The target was an HTH araC/xylS-type domain-containing protein from an Acidobacteriota bacterium.

Target sequence: MDHRVEITIRSMTERMAEPLRMPGLADDVRLSPSRLSHLFIRETGVSPVRYLRMVRLGRAARLLDETVLSVKEVMAVVGCTDPSHFSRDFRRLHGAGPRAYRRRCRGPGRQTASAA

Starting nanobody, numbered sequentially along the chain: QVQLVESGGGSAQPGGSLRLSCAVSGSFSDIMMAGWFRQAPGKQRELVARIMSREGETNYADSVKGRFTISRDNGWNTVYLQSNSLKPEDSAVYYCNVLVYDINSDLPKHYWGQGTQVTVSS

Backbone model:
Amino acid sequence: MDHRVEITIRSMTERMAEPLRMPGLADDVRLSPSRLSHLFIRETGVSPVRYLRMVRLGRAARLLDETVLSVKEVMAVVGCTDPSHFSRDFRRLHGAGPRAYRRRCRGPGRQTASAA
Amino acid sequence: QVQLVESGGGSAQPGGSLRLSCAVSGSFSDIMMAGWFRQAPGKQRELVARIMSREGETNYADSVKGRFTISRDNGWNTVYLQSNSLKPEDSAVYYCNVLVYDINSDLPKHYWGQGTQVTVSS
Repeated sequence: MDHRVEITIRSMTERMAEPLRMPGLADDVRLSPSRLSHLFIRETGVSPVRYLRMVRLGRAARLLDETVLSVKEVMAVVGCTDPSHFSRDFRRLHGAGPRAYRRRCRGPGRQTASAA
Repeated sequence: QVQLVESGGGSAQPGGSLRLSCAVSGSFSDIMMAGWFRQAPGKQRELVARIMSREGETNYADSVKGRFTISRDNGWNTVYLQSNSLKPEDSAVYYCNVLVYDINSDLPKHYWGQGTQVTVSS
């Protein structure tokens, strides 16, 4: 994987709660936003914006599973600001809305999904 | 870690079909997305098809839309690319990719196969 894409992914994971913008991400690796976007899609198969969303939703699922934070508090920790977009995107990625996901993970017969 | 092994490549005539398979093995908590990429000699690698995890949303490159279909089994043990109506311009090495969420590192990780050659005669 291109080193500049790796740096960008690291920034997304370390700074996900911040309002990360394409110009800032591209500047960190000395590319234009357009050039970073094309390079990132070539290397990963998704745009930087969609990738960041996926990173945030992945962390959100862990927080819902392992903490007592409310959905609103989870959103704040991962840098998501729109509740309707968050819930829709979370369902698309994880197969259930945030509250339903939490109930599934905490049920009496909960199984750890550490392997396929 | 995850290992990907592509198979099903080979030679085809124009208008023919090939079914590419990507066997997914190893330990992972959640597959977020799978995709097929291809690279022809002297060209950059390009996205061919992508399938998102739970809801099954798919996306295709314009050059293959209507001809190629990405799919997977229910357990994500295998990801497929059904490649119909093949053209000489489809000749390339095809790579499988998955994006997994690694719960131990709390990071997304990409895994790539070694590739399978598809050759469509002119």

All structures and changes in binding described here were computed, not measured.

The first variant was E57Q, in the nanobody's CDR2, where E57 formed a salt bridge with target R50. Predicted affinity for the target worsened. No reliable pose emerged, so the new contacts could not be read. Glutamine is about the size of glutamate but uncharged, which suggests that the charge pairing mattered. The starting sequence remained the working design.

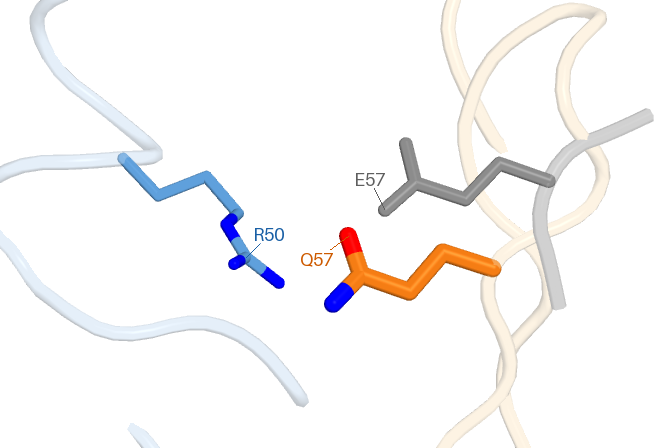
E57Q beside target R50, with the old side chain in gray, the new one in orange and target residues in blue. Here and below, any dashes link polar atoms that lie close in one sampled model; the text goes by what most predictions agree on, which may be fewer bonds.

H110F changed a CDR3 histidine that lay against target M1, T44 and Y51 and hydrogen-bonded to Y51. The modelled result was a probable improvement. F110 packed against target I9, T44 and Y51, while the nanobody's R50 gained a hydrogen bond to the backbone of target T44 and no longer sat near the like-charged target R50. A nonpolar ring seemed to suit this largely hydrophobic patch well enough to outweigh the lost bond to Y51. H110F entered the working design.

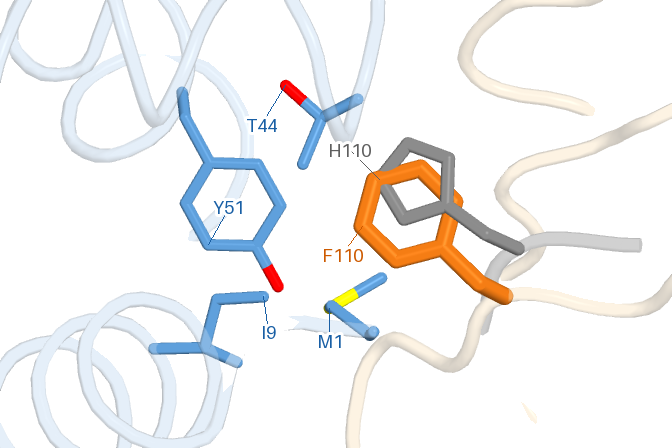
H110F with target M1, I9, T44 and Y51.

The next variant, F110W, enlarged that ring where it met target I9, T44 and Y51. The prediction was reduced binding. Tryptophan touched the same residues, and nanobody M32 lost contact with target L93. The extra bulk found no new partner and may have nudged the rest of the interface, so F110 stayed.

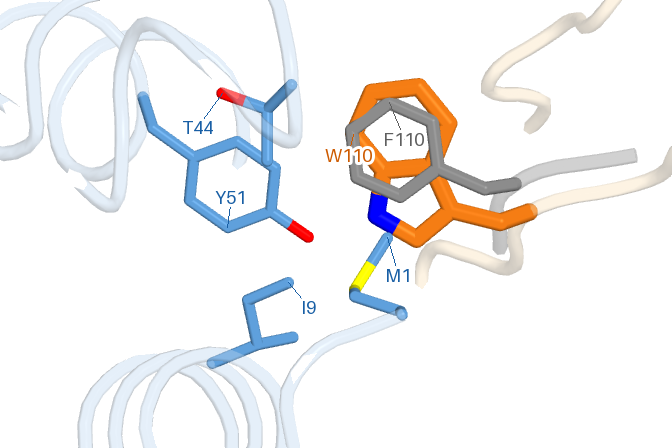
F110W with target M1, I9, T44 and Y51.

G26F and S27F together replaced two CDR1 residues that had no steady contact with the target. Computed affinity fell. Neither ring found a lasting partner, and the nanobody's R50 moved its hydrogen bond from the backbone of target T44 to that of G45, again approaching target R50. The bulky pair may have disturbed the loop, though neither mutation could be blamed individually. Both were dropped.

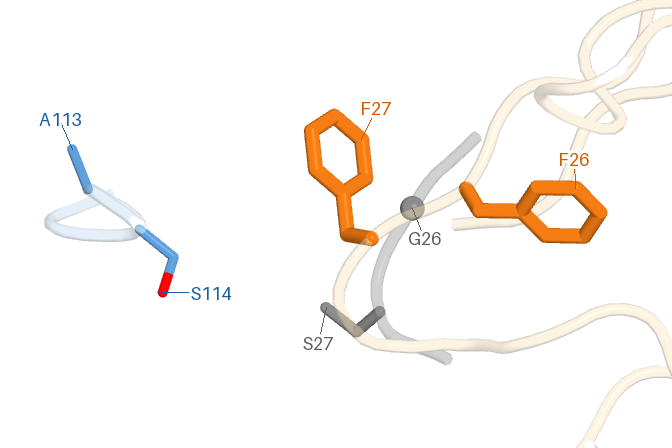
G26F and S27F with target A113 and S114.

F28Y was paired with E55D. In CDR1, F28 had no consistent target contact, and in CDR2, E55 rested against target R92. The pair was modelled as a probable impairment. Y28 only grazed target A113, and the shorter D55 hardly reached R92. Nanobody R54 picked up contact with R92, but M33 lost target M54 and the nanobody's R50 again drew near its like-charged counterpart. Looser packing was a possible cause, and the pair was set aside.

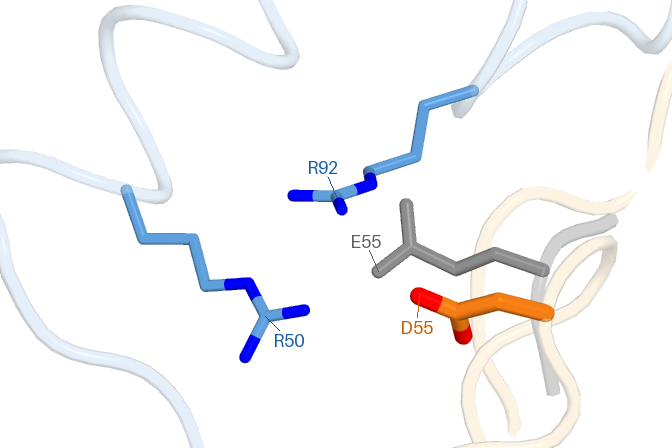
E55D with target R50 and R92.

S27G removed a CDR1 side chain that made no lasting contact with the target. It was predicted to do essentially nothing to binding. Glycine made no steady contact either, suggesting that the serine contributed little. The working design was unchanged.

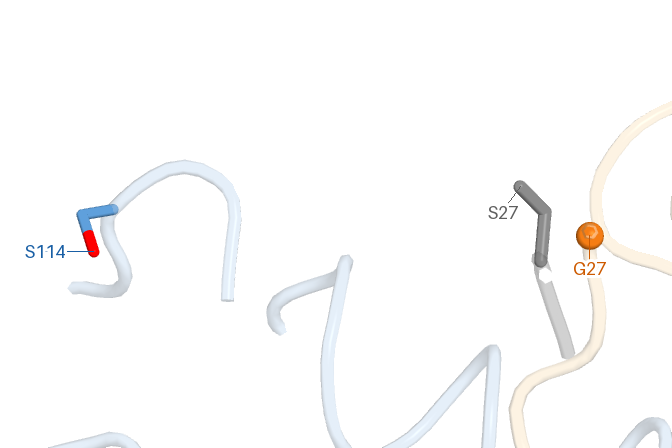
S27G with target S114.

L107T and F110M altered CDR3, where L107 touched target T13 and F110 lay against target I9, T44 and Y51. Predicted affinity was maintained. T107 lost its hold on the target, and M110 kept only T44. The thinner contacts did not explain the even result, although they hinted that this end of the interface had some tolerance. Neither mutation was kept.

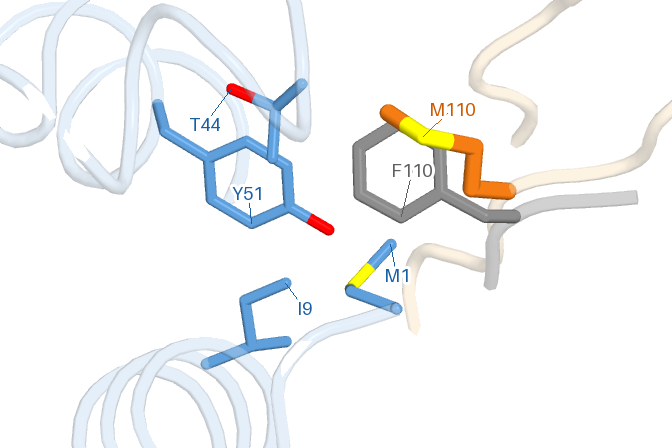
F110M with target M1, I9, T44 and Y51.

S29Y replaced a CDR1 serine that just brushed target R62. The computed effect was a probable improvement. Y29 packed against R62, and in CDR2, R54 gained a backbone-to-backbone hydrogen bond with target L93 while E55 reached target R91. An aromatic face can lie along an arginine side chain, and the longer reach of tyrosine plausibly supplied support that serine could not. S29Y joined H110F in the working design.

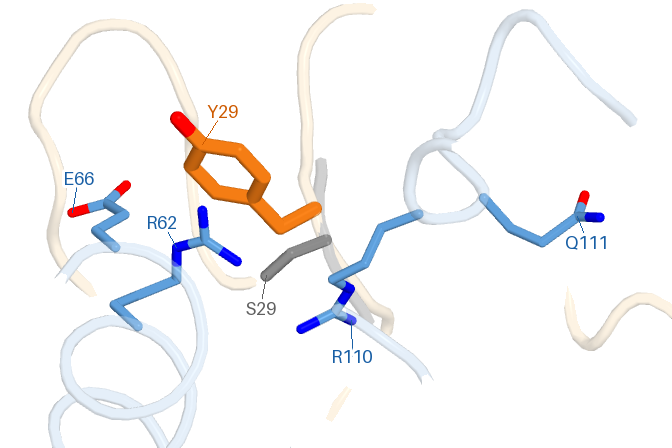
S29Y with target R62, E66, R110 and Q111.

Y101G took the ring from a CDR3 tyrosine that lay across target G58, R59 and R62. The prediction was a large loss of binding. G101 made no steady contact, the pose shifted, and the new CDR2 contacts with target L93 and R91 disappeared. A backbone hydrogen bond from nanobody I103 to target R62 and packing of D106 on target R59 did not compensate. The ring probably served as an anchor, fitting over the space that G58 leaves on the target helix. Y101 was retained.

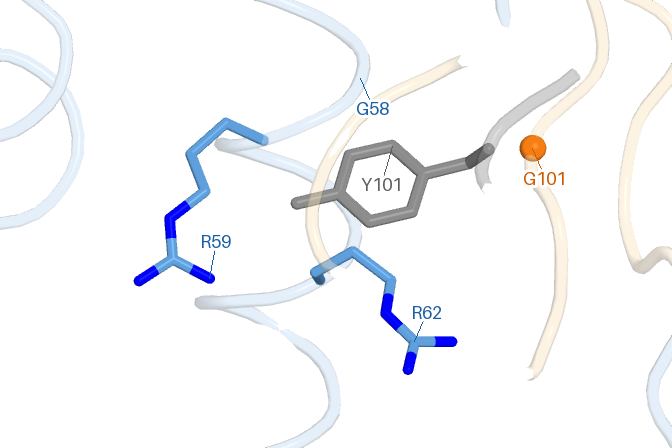
Y101G with target G58, R59 and R62.

E55D was then tried alone, with nanobody E55 now touching target R91 and R92 and forming a salt bridge with R91. Modelled affinity held about level. D55 lost the salt bridge but made a backbone-to-backbone hydrogen bond with R92. Nanobody S53 lost its bond to R92 and its contact with target L93, and R54 traded its bond to L93 for packing. The loop apparently exchanged one grip for a comparable one, and E55 stayed.

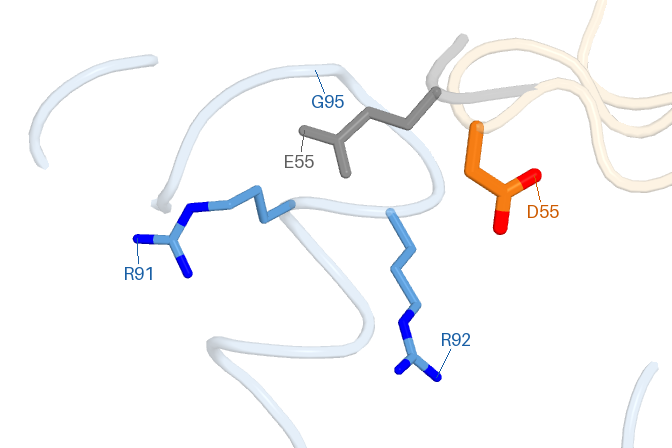
E55D with target R91, R92 and G95.

Y29F removed only the hydroxyl from the CDR1 ring resting on target R62. It registered as a probable impairment in the model. F29 still met R62 and also touched A61 and the target's own Y101, so the contacts did not account for the decline. The hydroxyl may have suited the charged surroundings of R62, and tyrosine was kept.

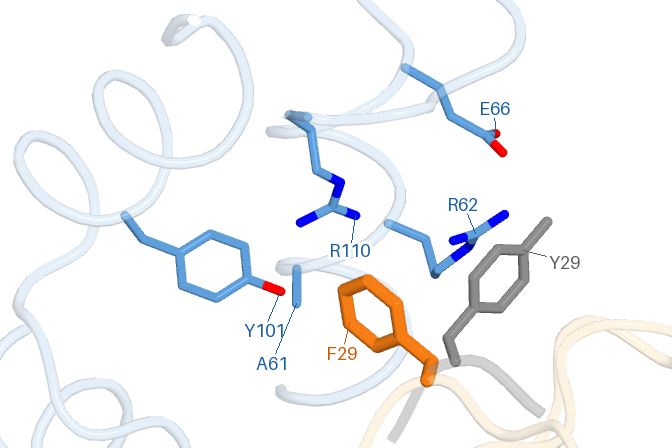
Y29F with target A61, R62, E66, Y101 and R110.

G26D put an acid in place of a CDR1 glycine that grazed target S114. Binding was predicted to drop sharply. D26 found no steady partner and the pose moved: nanobody Y29 left target R62, S53 left target L93, and the nanobody's R50 returned to the vicinity of target R50. Glycine permits backbone shapes that other residues resist, so CDR1 may have depended on it, which would also fit the earlier variant containing G26F. G26 stayed.

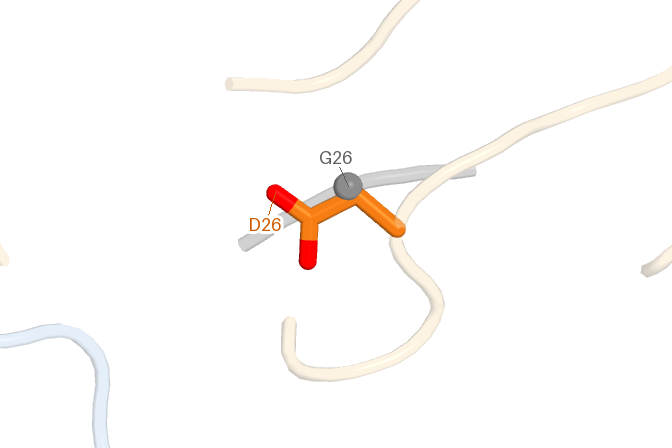
G26D, with the old binder laid onto the new pose and no target residue close enough to be drawn.

F28Y returned on its own, at a CDR1 position that now lightly touched target A113. Predicted affinity worsened. Y28 had no stable contact, and nanobody E55 left target R91 for a salt bridge with R92. These small changes offered no clear explanation, but the result suggested that F28Y could have contributed to the earlier decline with E55D. It was not kept.

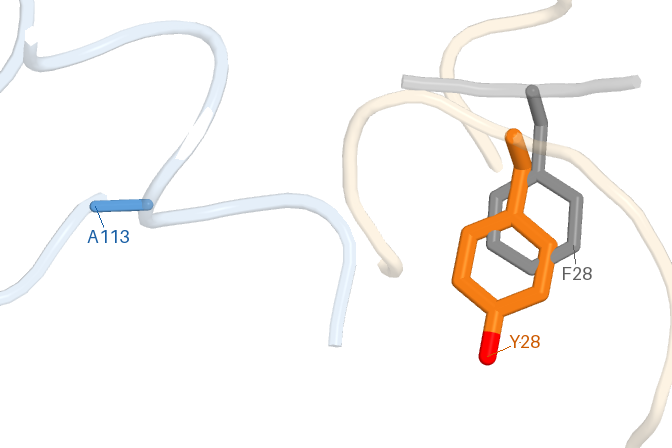
F28Y with target A113.

M52I and S53G changed neighbors in CDR2. M52 touched target V46 and R50, while S53 lay against target R92 and L93 and hydrogen-bonded to the backbone of R92. The computed verdict was a probable improvement. I52 packed on target R50 and M54, G53 only skimmed R92 and L93, and nanobody E55 moved from target R91 to a salt bridge with R92. The branched isoleucine may have fitted better against M54, or glycine may have let the loop settle, but their effects were not separated. Both entered the working design.

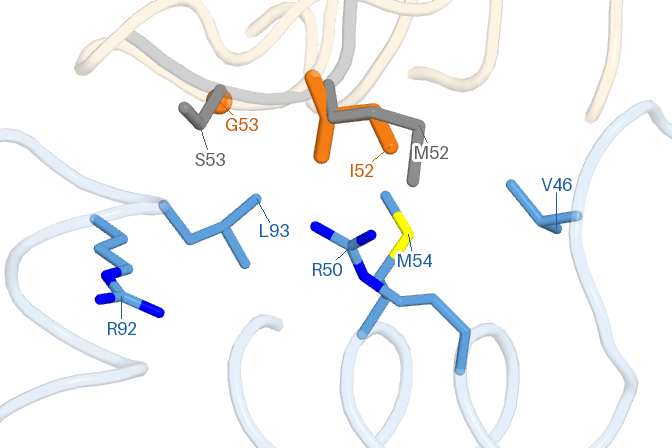
M52I and S53G with target V46, R50, M54, R92 and L93.

G53P and P108N replaced the CDR2 glycine skimming target R92 and L93 and a CDR3 proline resting on target V55. The model called for much weaker binding. P53 made no steady contact, nanobody R54 lost its backbone hydrogen bonds with R92 and L93, and M32 lost L93. N108 still touched V55 and hydrogen-bonded to its backbone, and nanobody Y29 bonded to target E66, but these gains fell short. Proline may have forced CDR2 out of shape, although losing the rigid P108 could also have mattered. Both mutations were rejected.

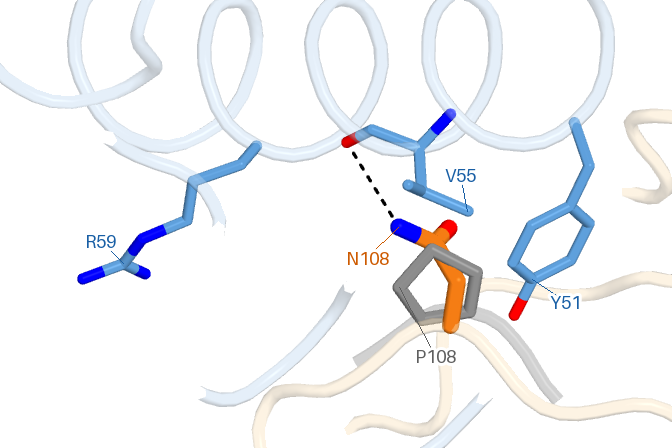
P108N with target Y51, V55 and R59.

R50F replaced the nanobody's CDR2 arginine, which by then made only slight contact with target G45. Expected affinity was about the same. F50 packed on G45, and framework residue F37 gained contact with target E43. The arginine seemed to be contributing little, and the added packing brought no clear benefit. The working design kept R50.

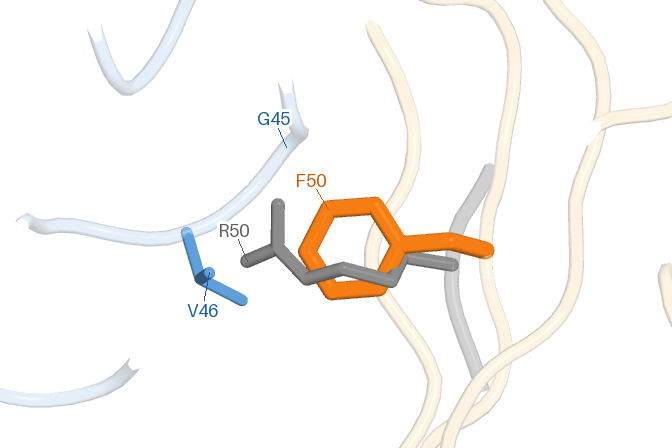
R50F with target G45 and V46.

Y29K came with E55Q. Nanobody Y29 lay on target R62, and E55 held target R92 through packing, a backbone hydrogen bond and a salt bridge. The predicted effect was a probable impairment. K29 had no steady contact, while Q55 kept everything except the salt bridge and nanobody D106 gained contact with R62. Placing lysine near an arginine and removing a charge pair were both plausible costs. Neither mutation was carried forward.

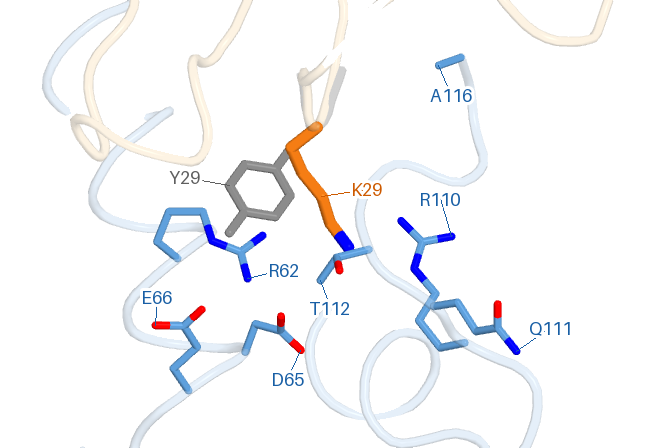
Y29K with target R62, D65, E66, R110, Q111, T112 and A116.

Y29S and R54P changed the tyrosine on target R62 and a CDR2 arginine that touched target H94 and G95 and made backbone hydrogen bonds with R92 and L93. Binding was computed to be greatly reduced. S29 scarcely reached R62, and P54 kept the packing but neither bond. Nanobody E55 also lost its backbone bond and packing with R92, and I52 lost target M54. Proline lacks a backbone NH to donate, so it may have undone this pairing while the reversion at 29 gave up an earlier gain. Both were discarded.

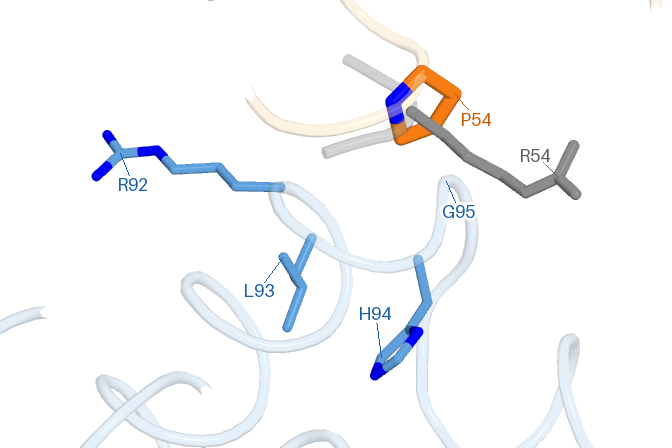
R54P with target R92, L93, H94 and G95.

Y29F was combined with M32V in CDR1, where Y29 touched target R62 and M32 spanned target M54 and L93. Predicted affinity worsened greatly. F29 stayed on R62, but V32 reached only L93. Nanobody Y101 lost target R59 and R62, and P108 lost target V55, despite new hydrogen bonds from D30 to target H94 and from Y101 to the backbone of M54. Y29F alone had cost less in an earlier background, so the shorter valine probably added to the damage. The working design stood.

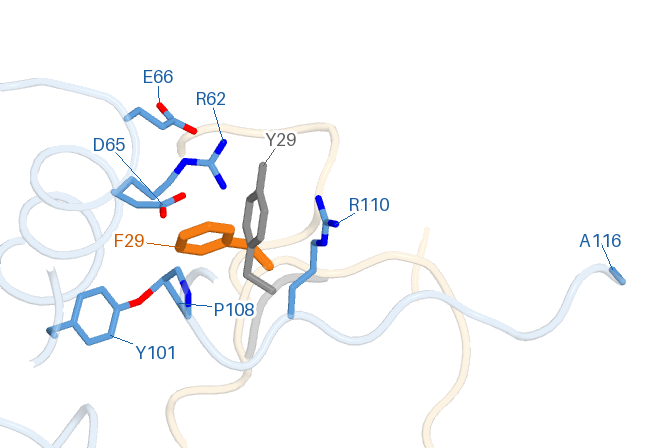
Y29F with target R62, D65, E66, Y101, P108, R110 and A116.

The best design carried S29Y, M52I, S53G and H110F. It was predicted to bind far better than the starting nanobody, with a confidently modelled interface.

Final sequence: QVQLVESGGGSAQPGGSLRLSCAVSGSFYDIMMAGWFRQAPGKQRELVARIIGREGETNYADSVKGRFTISRDNGWNTVYLQSNSLKPEDSAVYYCNVLVYDINSDLPKFYWGQGTQVTVSS

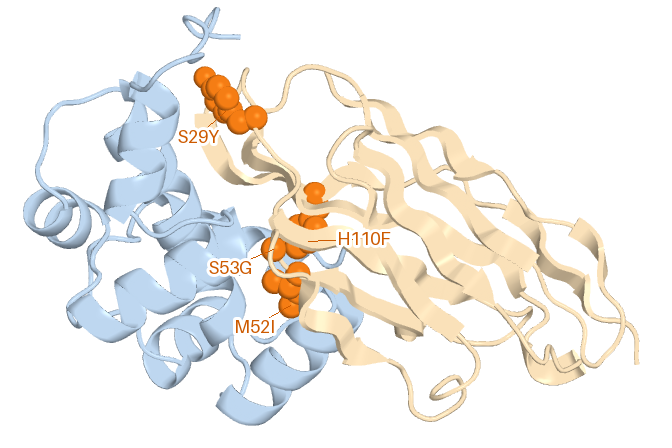
The final complex, with the target in pale blue, the nanobody in pale orange and the side chains that differ from the start as orange spheres.

For this target, the predictions favored aromatic rings at three nanobody positions. Y101 covered target G58, R59 and R62, and tyrosine at 29 did better against R62 than serine or phenylalanine. Phenylalanine at 110 suited target M1, I9, T44 and Y51 better than histidine or tryptophan, though methionine was tolerated alongside L107T. Between these sites, the preferred design used nonpolar side chains, with M32, M33 and I52 around target M54, and P108 on target V55.

The predictions also favored a CDR2 able to pair its backbone with target R92 and L93 through R54 and E55, with G53 arriving together with I52. Acidic residues met the target's arginines: E57 with R50, E55 with R92 and D106 with R59. The evidence for needing the charge was clearest at 57, while 55 accepted either acid when changed alone.

The models disfavored stripping the ring from 101, replacing G26 and adding a hydroxyl to F28, even though those two CDR1 positions hardly touched the target. Variants with proline at 53 or 54, or valine at 32, also fared much worse, though each included a second mutation. Extra contacts alone did not reliably improve predicted binding, and the largest losses came with disruption of the contacts at target R62 or along R92 and L93.